Interviewer: The target is a Rieske 2Fe-2S domain-containing protein from Beggiatoa: MNQFAEEQWQPVAELYDIAQGGITTFEIAGQTLLFSRQGKQVHCFANLCTHLDRPLDMGNVRNGIIVCPFHGYEFDLETGDCLNAFSKPLKSYPVRVVDGLVQVCVVTEKVES

The starting antibody Fv, numbered sequentially along each chain, is: VH: QVQLVQSGAEVKKPGASVKVSCKASGYTFTSYNIHWVRQAPGQGLEWMGWIHIRKGKANYAQKFQGRVTMTRDTSISTAYMELSRLRSDDTAVYYCARHDIYGDSDYGHGLDYWGQGTLVTVSS VL: DIQMTQSPSSLSASVGDRVTITCRASQSVSLSLNWYQQKPGKAPKLLIYAASTLQSGVPSRFSGSGSGTDFTLTISSLQPEDFATYYCQQLYSEPATFGQGTKVEIK

Modelled complex:
Amino acid sequence: MNQFAEEQWQPVAELYDIAQGGITTFEIAGQTLLFSRQGKQVHCFANLCTHLDRPLDMGNVRNGIIVCPFHGYEFDLETGDCLNAFSKPLKSYPVRVVDGLVQVCVVTEKVES
Amino acid sequence: QVQLVQSGAEVKKPGASVKVSCKASGYTFTSYNIHWVRQAPGQGLEWMGWIHIRKGKANYAQKFQGRVTMTRDTSISTAYMELSRLRSDDTAVYYCARHDIYGDSDYGHGLDYWGQGTLVTVSS
Amino acid sequence: DIQMTQSPSSLSASVGDRVTITCRASQSVSLSLNWYQQKPGKAPKLLIYAASTLQSGVPSRFSGSGSGTDFTLTISSLQPEDFATYYCQQLYSEPATFGQGTKVEIK
């Protein structure tokens, strides 16, 4: 893809409106995205476990790991890597915090694997 | 050049422990994972488990649960496998092998680079 | 656990022969099936991953096929350096089990 398109940051929420240590969802650019906050650090993923395309929003976060409630697949919060099975990583999106506002970049289309 | 260089052969008595090292070079160590596979003399390959290198999380075959520990030290690009309460049927060549789960395939890659193997002999 | 059964356990063949080795999984592994070659005293070498994708540097006389439970490794024209033991391995689910091996010997 050529670089004519500028990367666009879309507003999500104030930092403290995203629950500490939990899973919060937002609709961004027509997609349901998962957000998890640990302190001032925020991570964003597609709301799909890479095993059987199950939603992740009924799962939990513990010790920097997202746990899918189906089959117990564990994903590293920082990278989306699966830690206990041979599953592909979660689809992640860039996040930044500017003056307390969480923003996400959804500029590129990705096919679920 | 991707290389996995393992520690040298060991002779142990029953009940002892052994720790085999696997030093990686020629690639970004934390971007790949390490599996451990053993092979008893004249026998086939037996999968023991794997470790997620970046996170340090290990996953063991049930047969070895409680006797095996897989670790790594990312500062020296080295993975370790320790097997405790050794028995004579633990005599085998122990291999480390690199795994790229994310490569260019939706169905994953295989174990693309292997260490040279470490013979562990358990005898009284 | 997913058991992997290779057939045959051994075979004798001549240079130039077409060799076929099969691997059956006790339950579906989709396309997450690998083939390895091992020579005496050496580590295994990856030949094929994802059932049919040839690893870089592996000669084109090696090919893999199948999906689900039934898989085949084919050597179209056996060469002197191909006398070895071949293993299949599923990497679909833990434990990542290997087949028992197929020894290919010179006739």
């Amino acid at each position: 893809m050529n670089q004519f398109a500028e990367e666009q940051w879309q507003p999500v929420a104030e930092l403290y409106d995203i629950a500490q240590g939990g899973i919060t969802t937002f609709e961004i650019a027509g997609q349901t995205l998962l957000f998890s906050r640990q302190g001032k650090q925020v991570h964003c993923f597609a709301n799909l476990c890479t095993h059987l395309d199950r939603p992740l929003d009924m799962g939990n976060v513990r010790n920097g790991i997202i746990v899918c409630p189906f089959h117990g697949y564990e994903f590293d919060l920082e990278t989306g890597d699966c830690l206990n099975a041979f599953s592909k990583p979660l689809k992640s999106y860039p996040v930044r915090v500017v003056d307390g506002l969480v923003q996400v970049c959804v500029v590129t289309e990705k096919v679920e694997s | 050049q991707v290389q996995l260089v393992q520690s040298g052969a060991e002779v142990k008595k029953p009940g002892a422990s052994v720790k085999v090292s696997c030093k990686a070079s020629g690639y970004t160590f934390t971007s790949y994972n390490i599996h451990w596979v053993r092979q008893a003399p004249g026998q086939g390959l037996e999968w023991m488990g794997w470790i997620h290198i970046r996170k340090g999380k290990a996953n063991y075959a049930q047969k070895f649960q409680g006797r095996v520990t897989m670790t790594r030290d990312t500062s020296i690009s080295t993975a370790y496998m320790e097997l405790s309460r050794l028995r004579s049927d633990d005599t085998a060549v122990y291999y480390c092998a690199r795994h790229d789960i994310y490569g260019d395939s939706d169905y994953g890659h295989g174990l693309d680079y292997w260490g040279q193997g470490t013979l562990v002999t358990v005898s009284s | 656990d997913i058991q992997m059964t290779q057939s045959p356990s051994s075979l004798s063949a001549s240079v130039g022969d077409r060799v076929t080795i099969t691997c059956r999984a006790s339950q579906s592994v989709s396309l997450s099936l690998n083939w390895y070659q091992q020579k005496p005293g050496k580590a295994p070498k990856l030949l094929i991953y994802a059932a049919s994708t040839l690893q870089s540097g592996v000669p084109s006389r090696f090919s893999g096929s199948g999906s689900g439970t039934d898989f085949t490794l084919t050597i179209s024209s056996l060469q002197p350096e191909d006398f070895a033991t071949y293993y299949c391995q599923q990497l679909y689910s833990e434990p990542a089990t290997f087949g028992q091996g197929t020894k290919v010997e010179i006739k």

Where does it sit?

Designer: On a mostly looped patch. Heavy H35 and W50 and light L91, E94 and A96 surround target F86. CDR-H2 covers target L83 and pairs with the acids E74, D76 and D81, while CDR-H3 reaches target D81, K88 and P89. All structures and outcomes here are computed predictions, untested by experiment.

Interviewer: What does heavy W50->V do in CDR-H2?

Designer: It ranks worse than the start, our working design. Tryptophan lies against target L83, N84 and F86, whereas valine yields no reliable pose, probably being too small to span them.

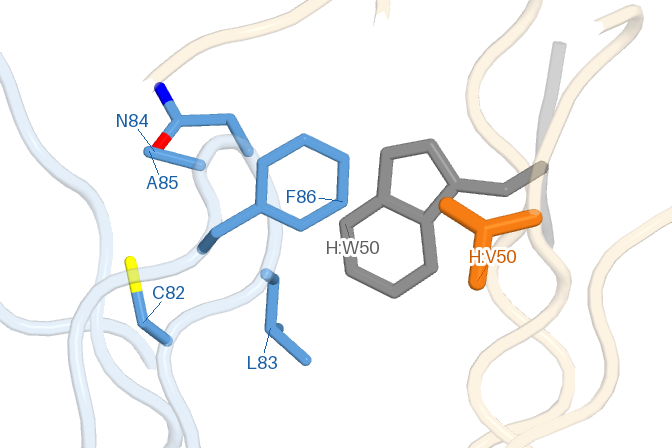
Heavy W50->V near target L83, N84 and F86, with old side chains gray, new ones orange and the target blue. Throughout, dashed lines are the polar contacts of just the one model drawn; the description keeps to bonds found in a majority of the models.

Interviewer: And heavy R54->N + K55->I + S105->R?

Designer: That variant is inferior by the score, and its placement is uncertain. Salt bridges from heavy R54 to target D81 and heavy K55 to target D76 go, while the new arginine replaces a serine grazing target K88. Either charge change could hurt.

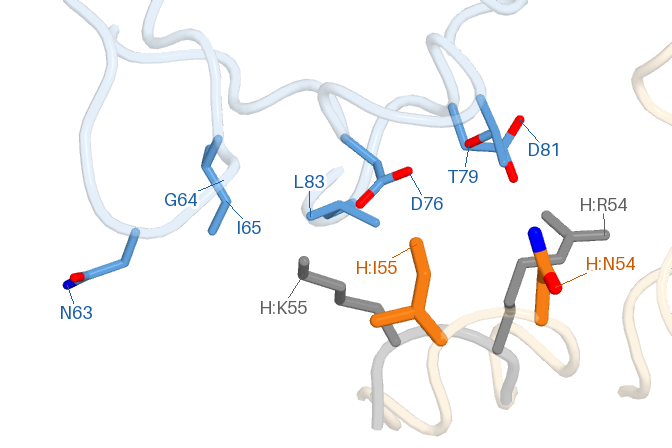
Heavy R54->N + K55->I near target D76, D81 and L83.

Interviewer: What about heavy I101->K + Y102->D with light Y92->R?

Designer: The ranking hardly moves. Heavy Y102's hydrogen bond to target D81 gives way to an acid facing an acid, but heavy K101 gains a salt bridge there, perhaps compensating. Light 92 only brushes target F86 either way.

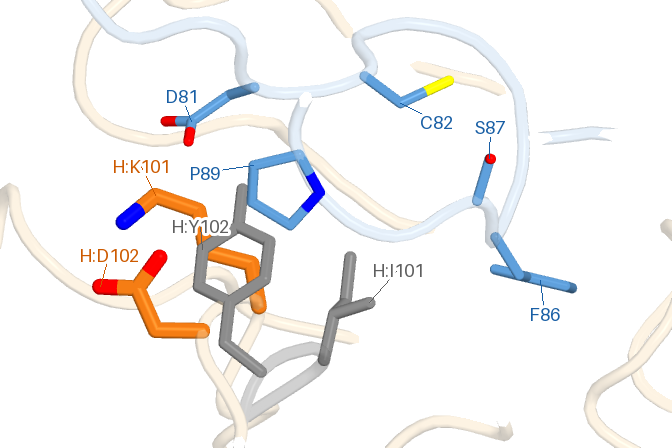
Heavy I101->K + Y102->D near target D81 and P89.

Interviewer: Suppose heavy W50->V + D106->L comes with light E94->Y?

Designer: It ranks worse, without a dependable pose. Valine already hurts alone, so we cannot separately judge losing heavy D106's salt bridge to target K88, or putting tyrosine beside target F86.

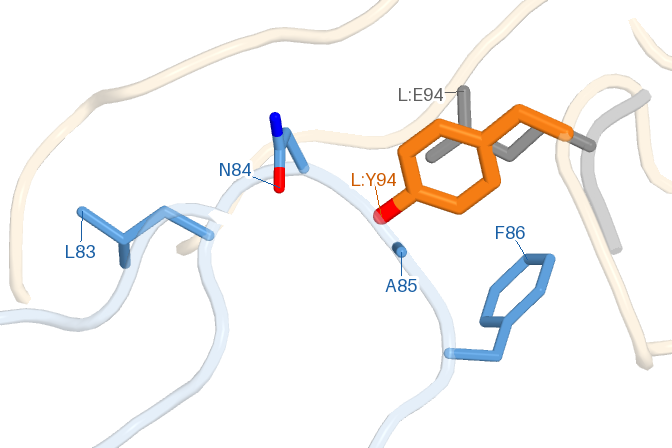
Light E94->Y near target N84, A85 and F86.

Interviewer: How does light A96->I fare in CDR-L3?

Designer: By the score, it is inferior. Alanine touches target F86, and with isoleucine no convincing pose emerges. A larger, branched side chain likely crowds the ring.

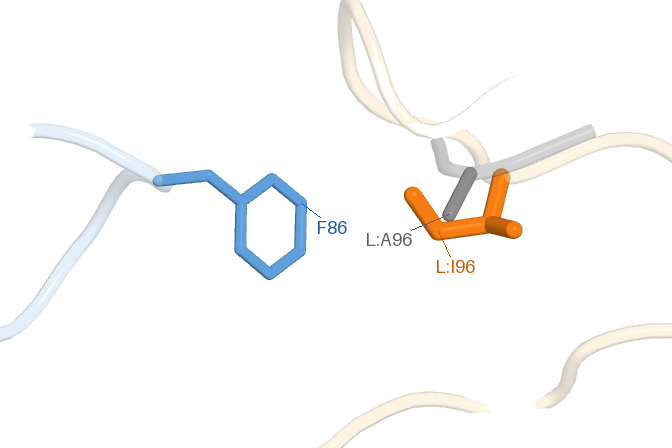
Light A96->I beside target F86.

Interviewer: Take heavy K55->T + K57->G + Y102->V.

Designer: This ranks worse, with no trustworthy placement. The original residues bond to target D76, E74 and D81 respectively, and giving up all those links together may be too much.

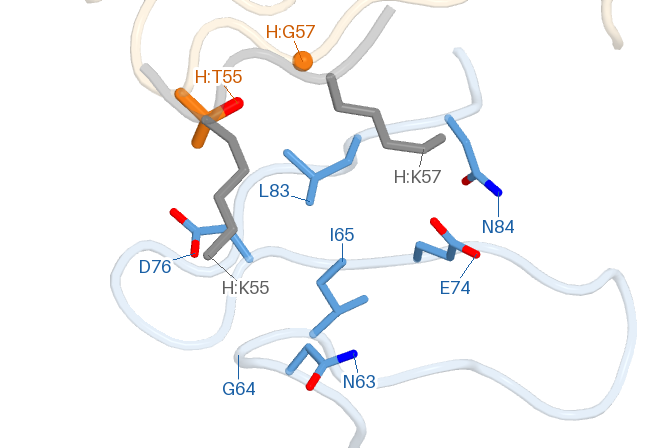
Heavy K55->T + K57->G near target E74, D76 and L83.

Interviewer: What happens with heavy N59->F + I101->P and light Y92->E?

Designer: The variant is inferior by the score and has no clear pose. Phenylalanine cannot reproduce heavy N59's hydrogen bond to the target L83 backbone. The other positions make only glancing contact, though proline might reshape CDR-H3.

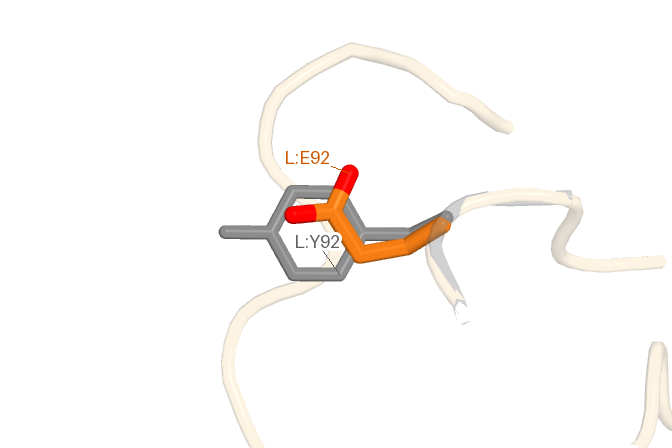
Light Y92->E, laid onto the working design's pose, with no target residue near enough to draw.

Interviewer: And heavy H52->G + K57->R + D106->N with light E94->L?

Designer: It ranks about level. Glycine gives up histidine's contacts with target D81 and L83, and heavy W50 and K55 lose contacts too. However, arginine keeps the target E74 salt bridge and adds L83, asparagine hydrogen-bonds to target K88, and leucine extends from target F86 to N84 and A85. Gains and losses seem to cancel.

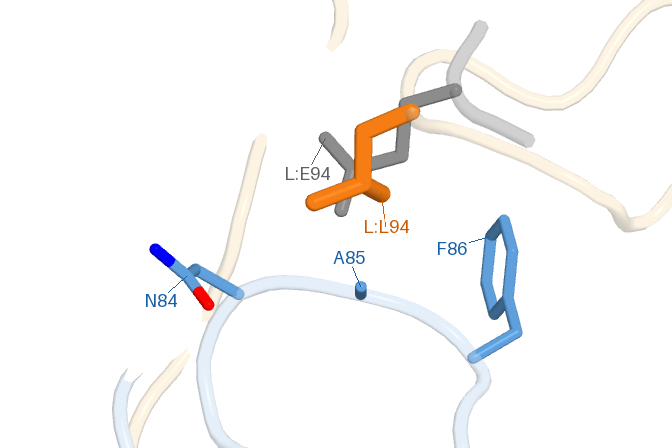
Light E94->L near target N84, A85 and F86.

Interviewer: How about heavy Y102->F + D106->T with light S93->N?

Designer: That ranks worse, leaving the pose in doubt. Phenylalanine lacks tyrosine's hydroxyl for target D81, and threonine lacks the charge for target K88; light S93 only skims target F86. Weakening both CDR-H3 links could explain it.

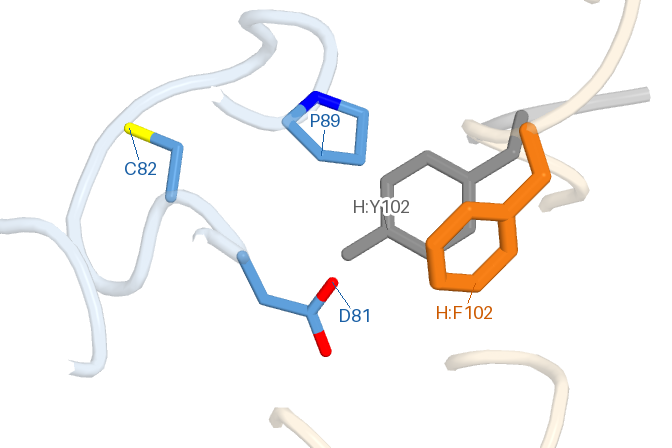
Heavy Y102->F near target D81 and P89.

Interviewer: Consider heavy R54->E + D106->H with light L91->I + A96->R.

Designer: It is inferior by the score, with no settled pose. An acid replaces target D81's salt-bridge partner, target K88 loses its own, and arginine takes the small position beside target F86. No single mutation can be blamed.

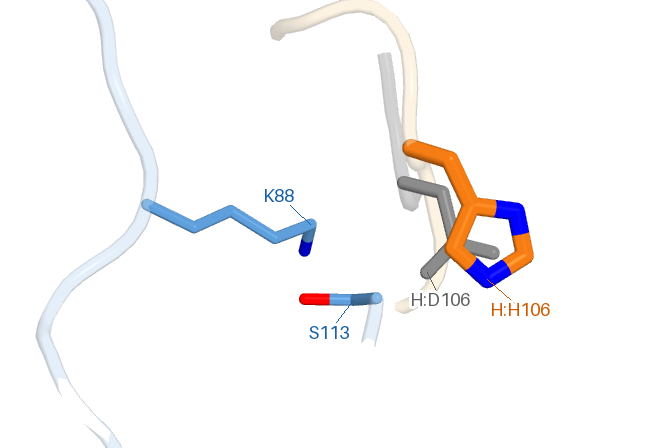
Heavy D106->H, laid onto the working design's pose, near target K88.

Interviewer: What does heavy W50->Y give?

Designer: Essentially a tie, so the start remains the working design. Tyrosine keeps touching target F86 and trades L83 and N84 contacts for a hydrogen bond to the target A85 backbone. Compared with valine, this suggests an aromatic ring matters here.

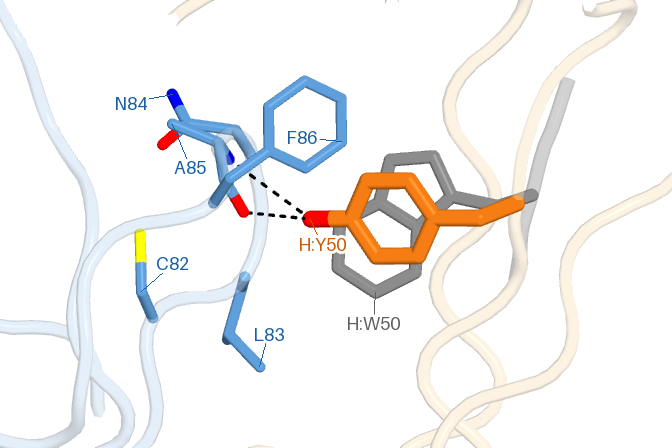
Heavy W50->Y near target A85 and F86.

Interviewer: And heavy R54->S + K57->F + I101->L?

Designer: The variant ranks worse and cannot be placed confidently. Salt bridges to target D81 and E74 go, and phenylalanine offers E74 no hydrogen bond instead, which may matter more than the conservative change at heavy 101.

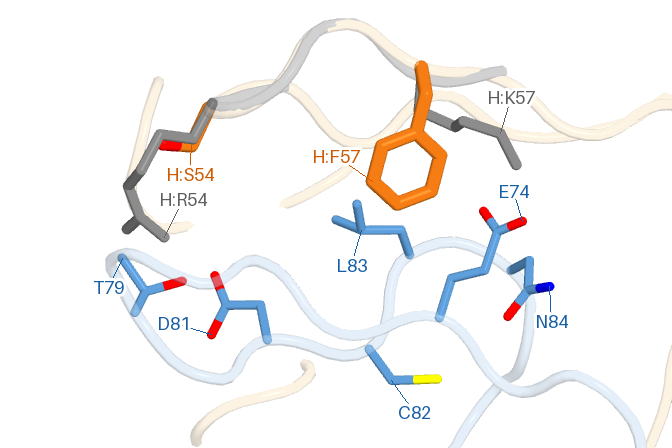
Heavy R54->S + K57->F, laid onto the working design's pose, near target E74 and D81.

Interviewer: What of heavy N59->D + D106->A with light L91->D + Y92->W?

Designer: By the score it is inferior, and its pose is unresolved. It alters the partner of the target L83 backbone, removes the target K88 salt bridge and swaps a leucine touching target F86 for a charge. Any could contribute.

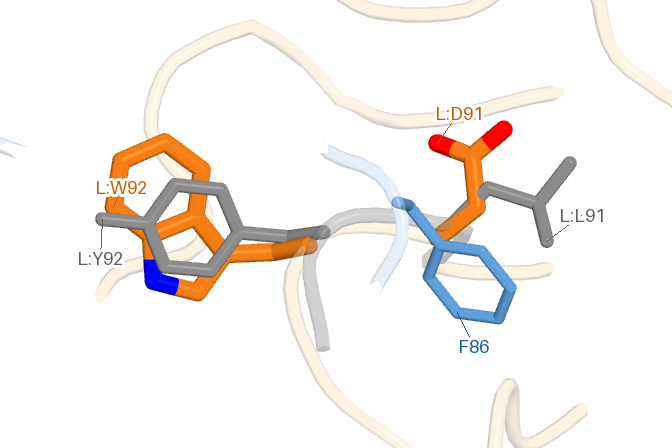
Light L91->D + Y92->W, laid onto the working design's pose, near target F86.

Interviewer: How does heavy K57->Y do with light L91->M + E94->I?

Designer: It ranks better and becomes the working design. Tyrosine replaces the target E74 salt bridge with a hydrogen bond and rests on target L83. Methionine keeps contact with target F86, isoleucine touches both F86 and N84, and heavy H99 now meets F86 too. More nonpolar cover plausibly helps, though the mutations share the credit.

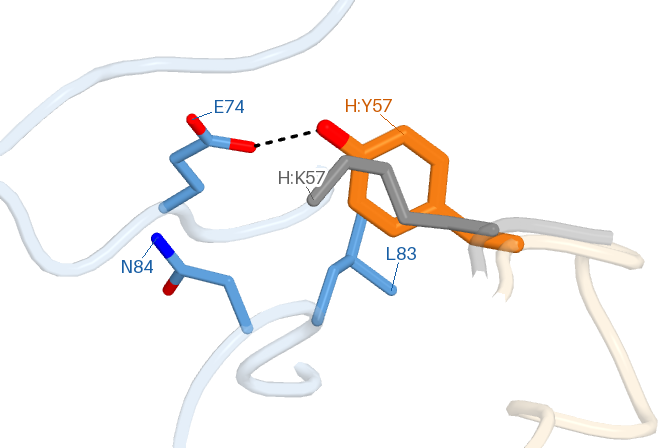
Heavy K57->Y near target E74, L83 and N84.

Interviewer: What about heavy H99->I in CDR-H3?

Designer: It ranks worse than the new working design. Histidine touches target F86, while isoleucine makes no lasting contact, although framework heavy W47 now reaches that ring. Greater hydrophobicity alone apparently isn't enough.

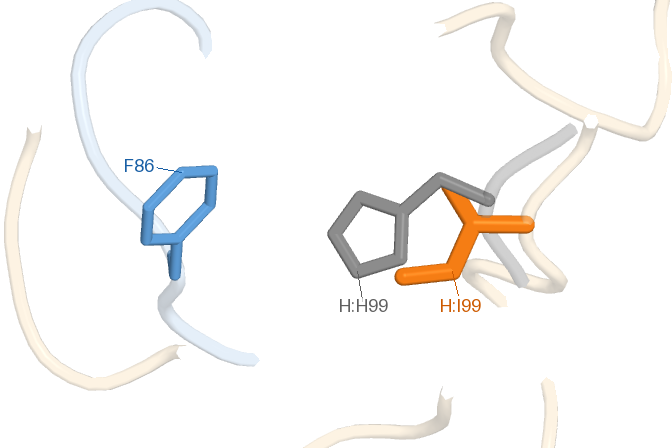
Heavy H99->I beside target F86.

Interviewer: And heavy I34->T + Y102->R + H109->Q with light I94->M?

Designer: This is superior by the score and is carried forward. Arginine turns the target D81 hydrogen bond into a salt bridge, keeps P89 and bonds to the target T79 backbone. Heavy I101 also reaches D81. Methionine retains target N84 and F86, and heavy W47 replaces H99 against F86. Heavy 34 and 109 have no steady target contact. The charge pairing is a plausible cause, but is not isolated.

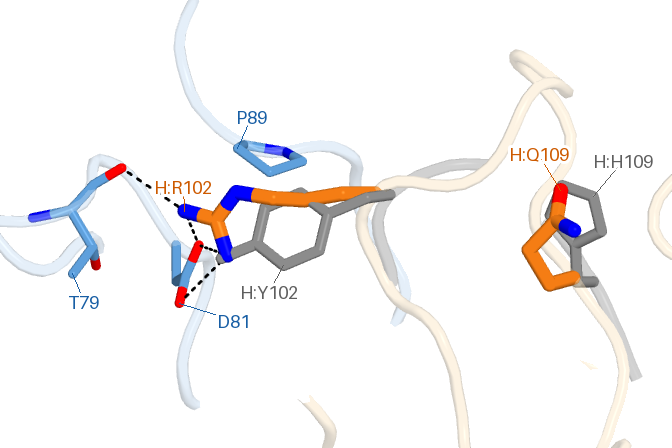
Heavy Y102->R + H109->Q, with target T79, D81 and P89.

Interviewer: What does heavy K55->T do alone?

Designer: It ranks better and joins the working design. Lysine's salt bridges to target D76 and E78 and its L83 contact go, as do a few neighboring contacts, including heavy R102's bond to target T79. But threonine still touches D76, heavy H52 joins it, and heavy R54 now pairs with D76 and touches E78. The shorter side chain may make room for them. The earlier variant containing this mutation also stripped heavy 57 and 102 of their polar groups, so context seems to matter.

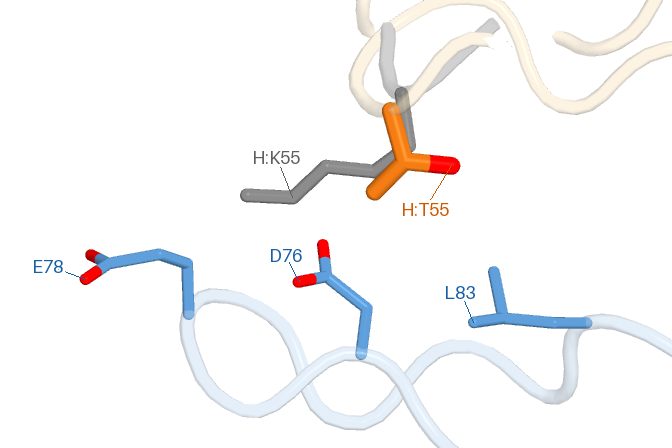
Heavy K55->T near target D76, E78 and L83.

Interviewer: Which design comes out best overall?

Designer: That one, carrying heavy I34->T + K55->T + K57->Y + Y102->R + H109->Q and light L91->M + E94->M. It ranks far better than the start, with moderate confidence in its predicted interface: VH: QVQLVQSGAEVKKPGASVKVSCKASGYTFTSYNTHWVRQAPGQGLEWMGWIHIRTGYANYAQKFQGRVTMTRDTSISTAYMELSRLRSDDTAVYYCARHDIRGDSDYGQGLDYWGQGTLVTVSS VL: DIQMTQSPSSLSASVGDRVTITCRASQSVSLSLNWYQQKPGKAPKLLIYAASTLQSGVPSRFSGSGSGTDFTLTISSLQPEDFATYYCQQMYSMPATFGQGTKVEIK

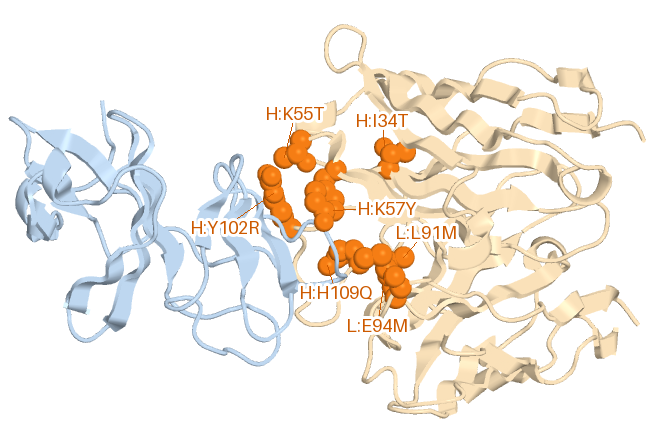
The final complex, with the target pale blue, the binder pale orange and side chains differing from the start as orange spheres.

Interviewer: So what does this target want from a binder?

Designer: The predictions favor enclosing target F86 with an aromatic at heavy 50, nonpolar side chains such as methionine at light 91 and 94, and a small alanine at light 96. They favor partners for the target's acids: tyrosine at heavy 57 for E74, arginine at heavy 54 for D76, helped by a short threonine at 55, and arginine at heavy 102 with heavy H52 for D81. Heavy N59 holds the target L83 backbone, and heavy D106 complements target K88. They argue against valine at heavy 50, isoleucine at heavy 99, bulk at light 96, and removing several polar links without replacing them.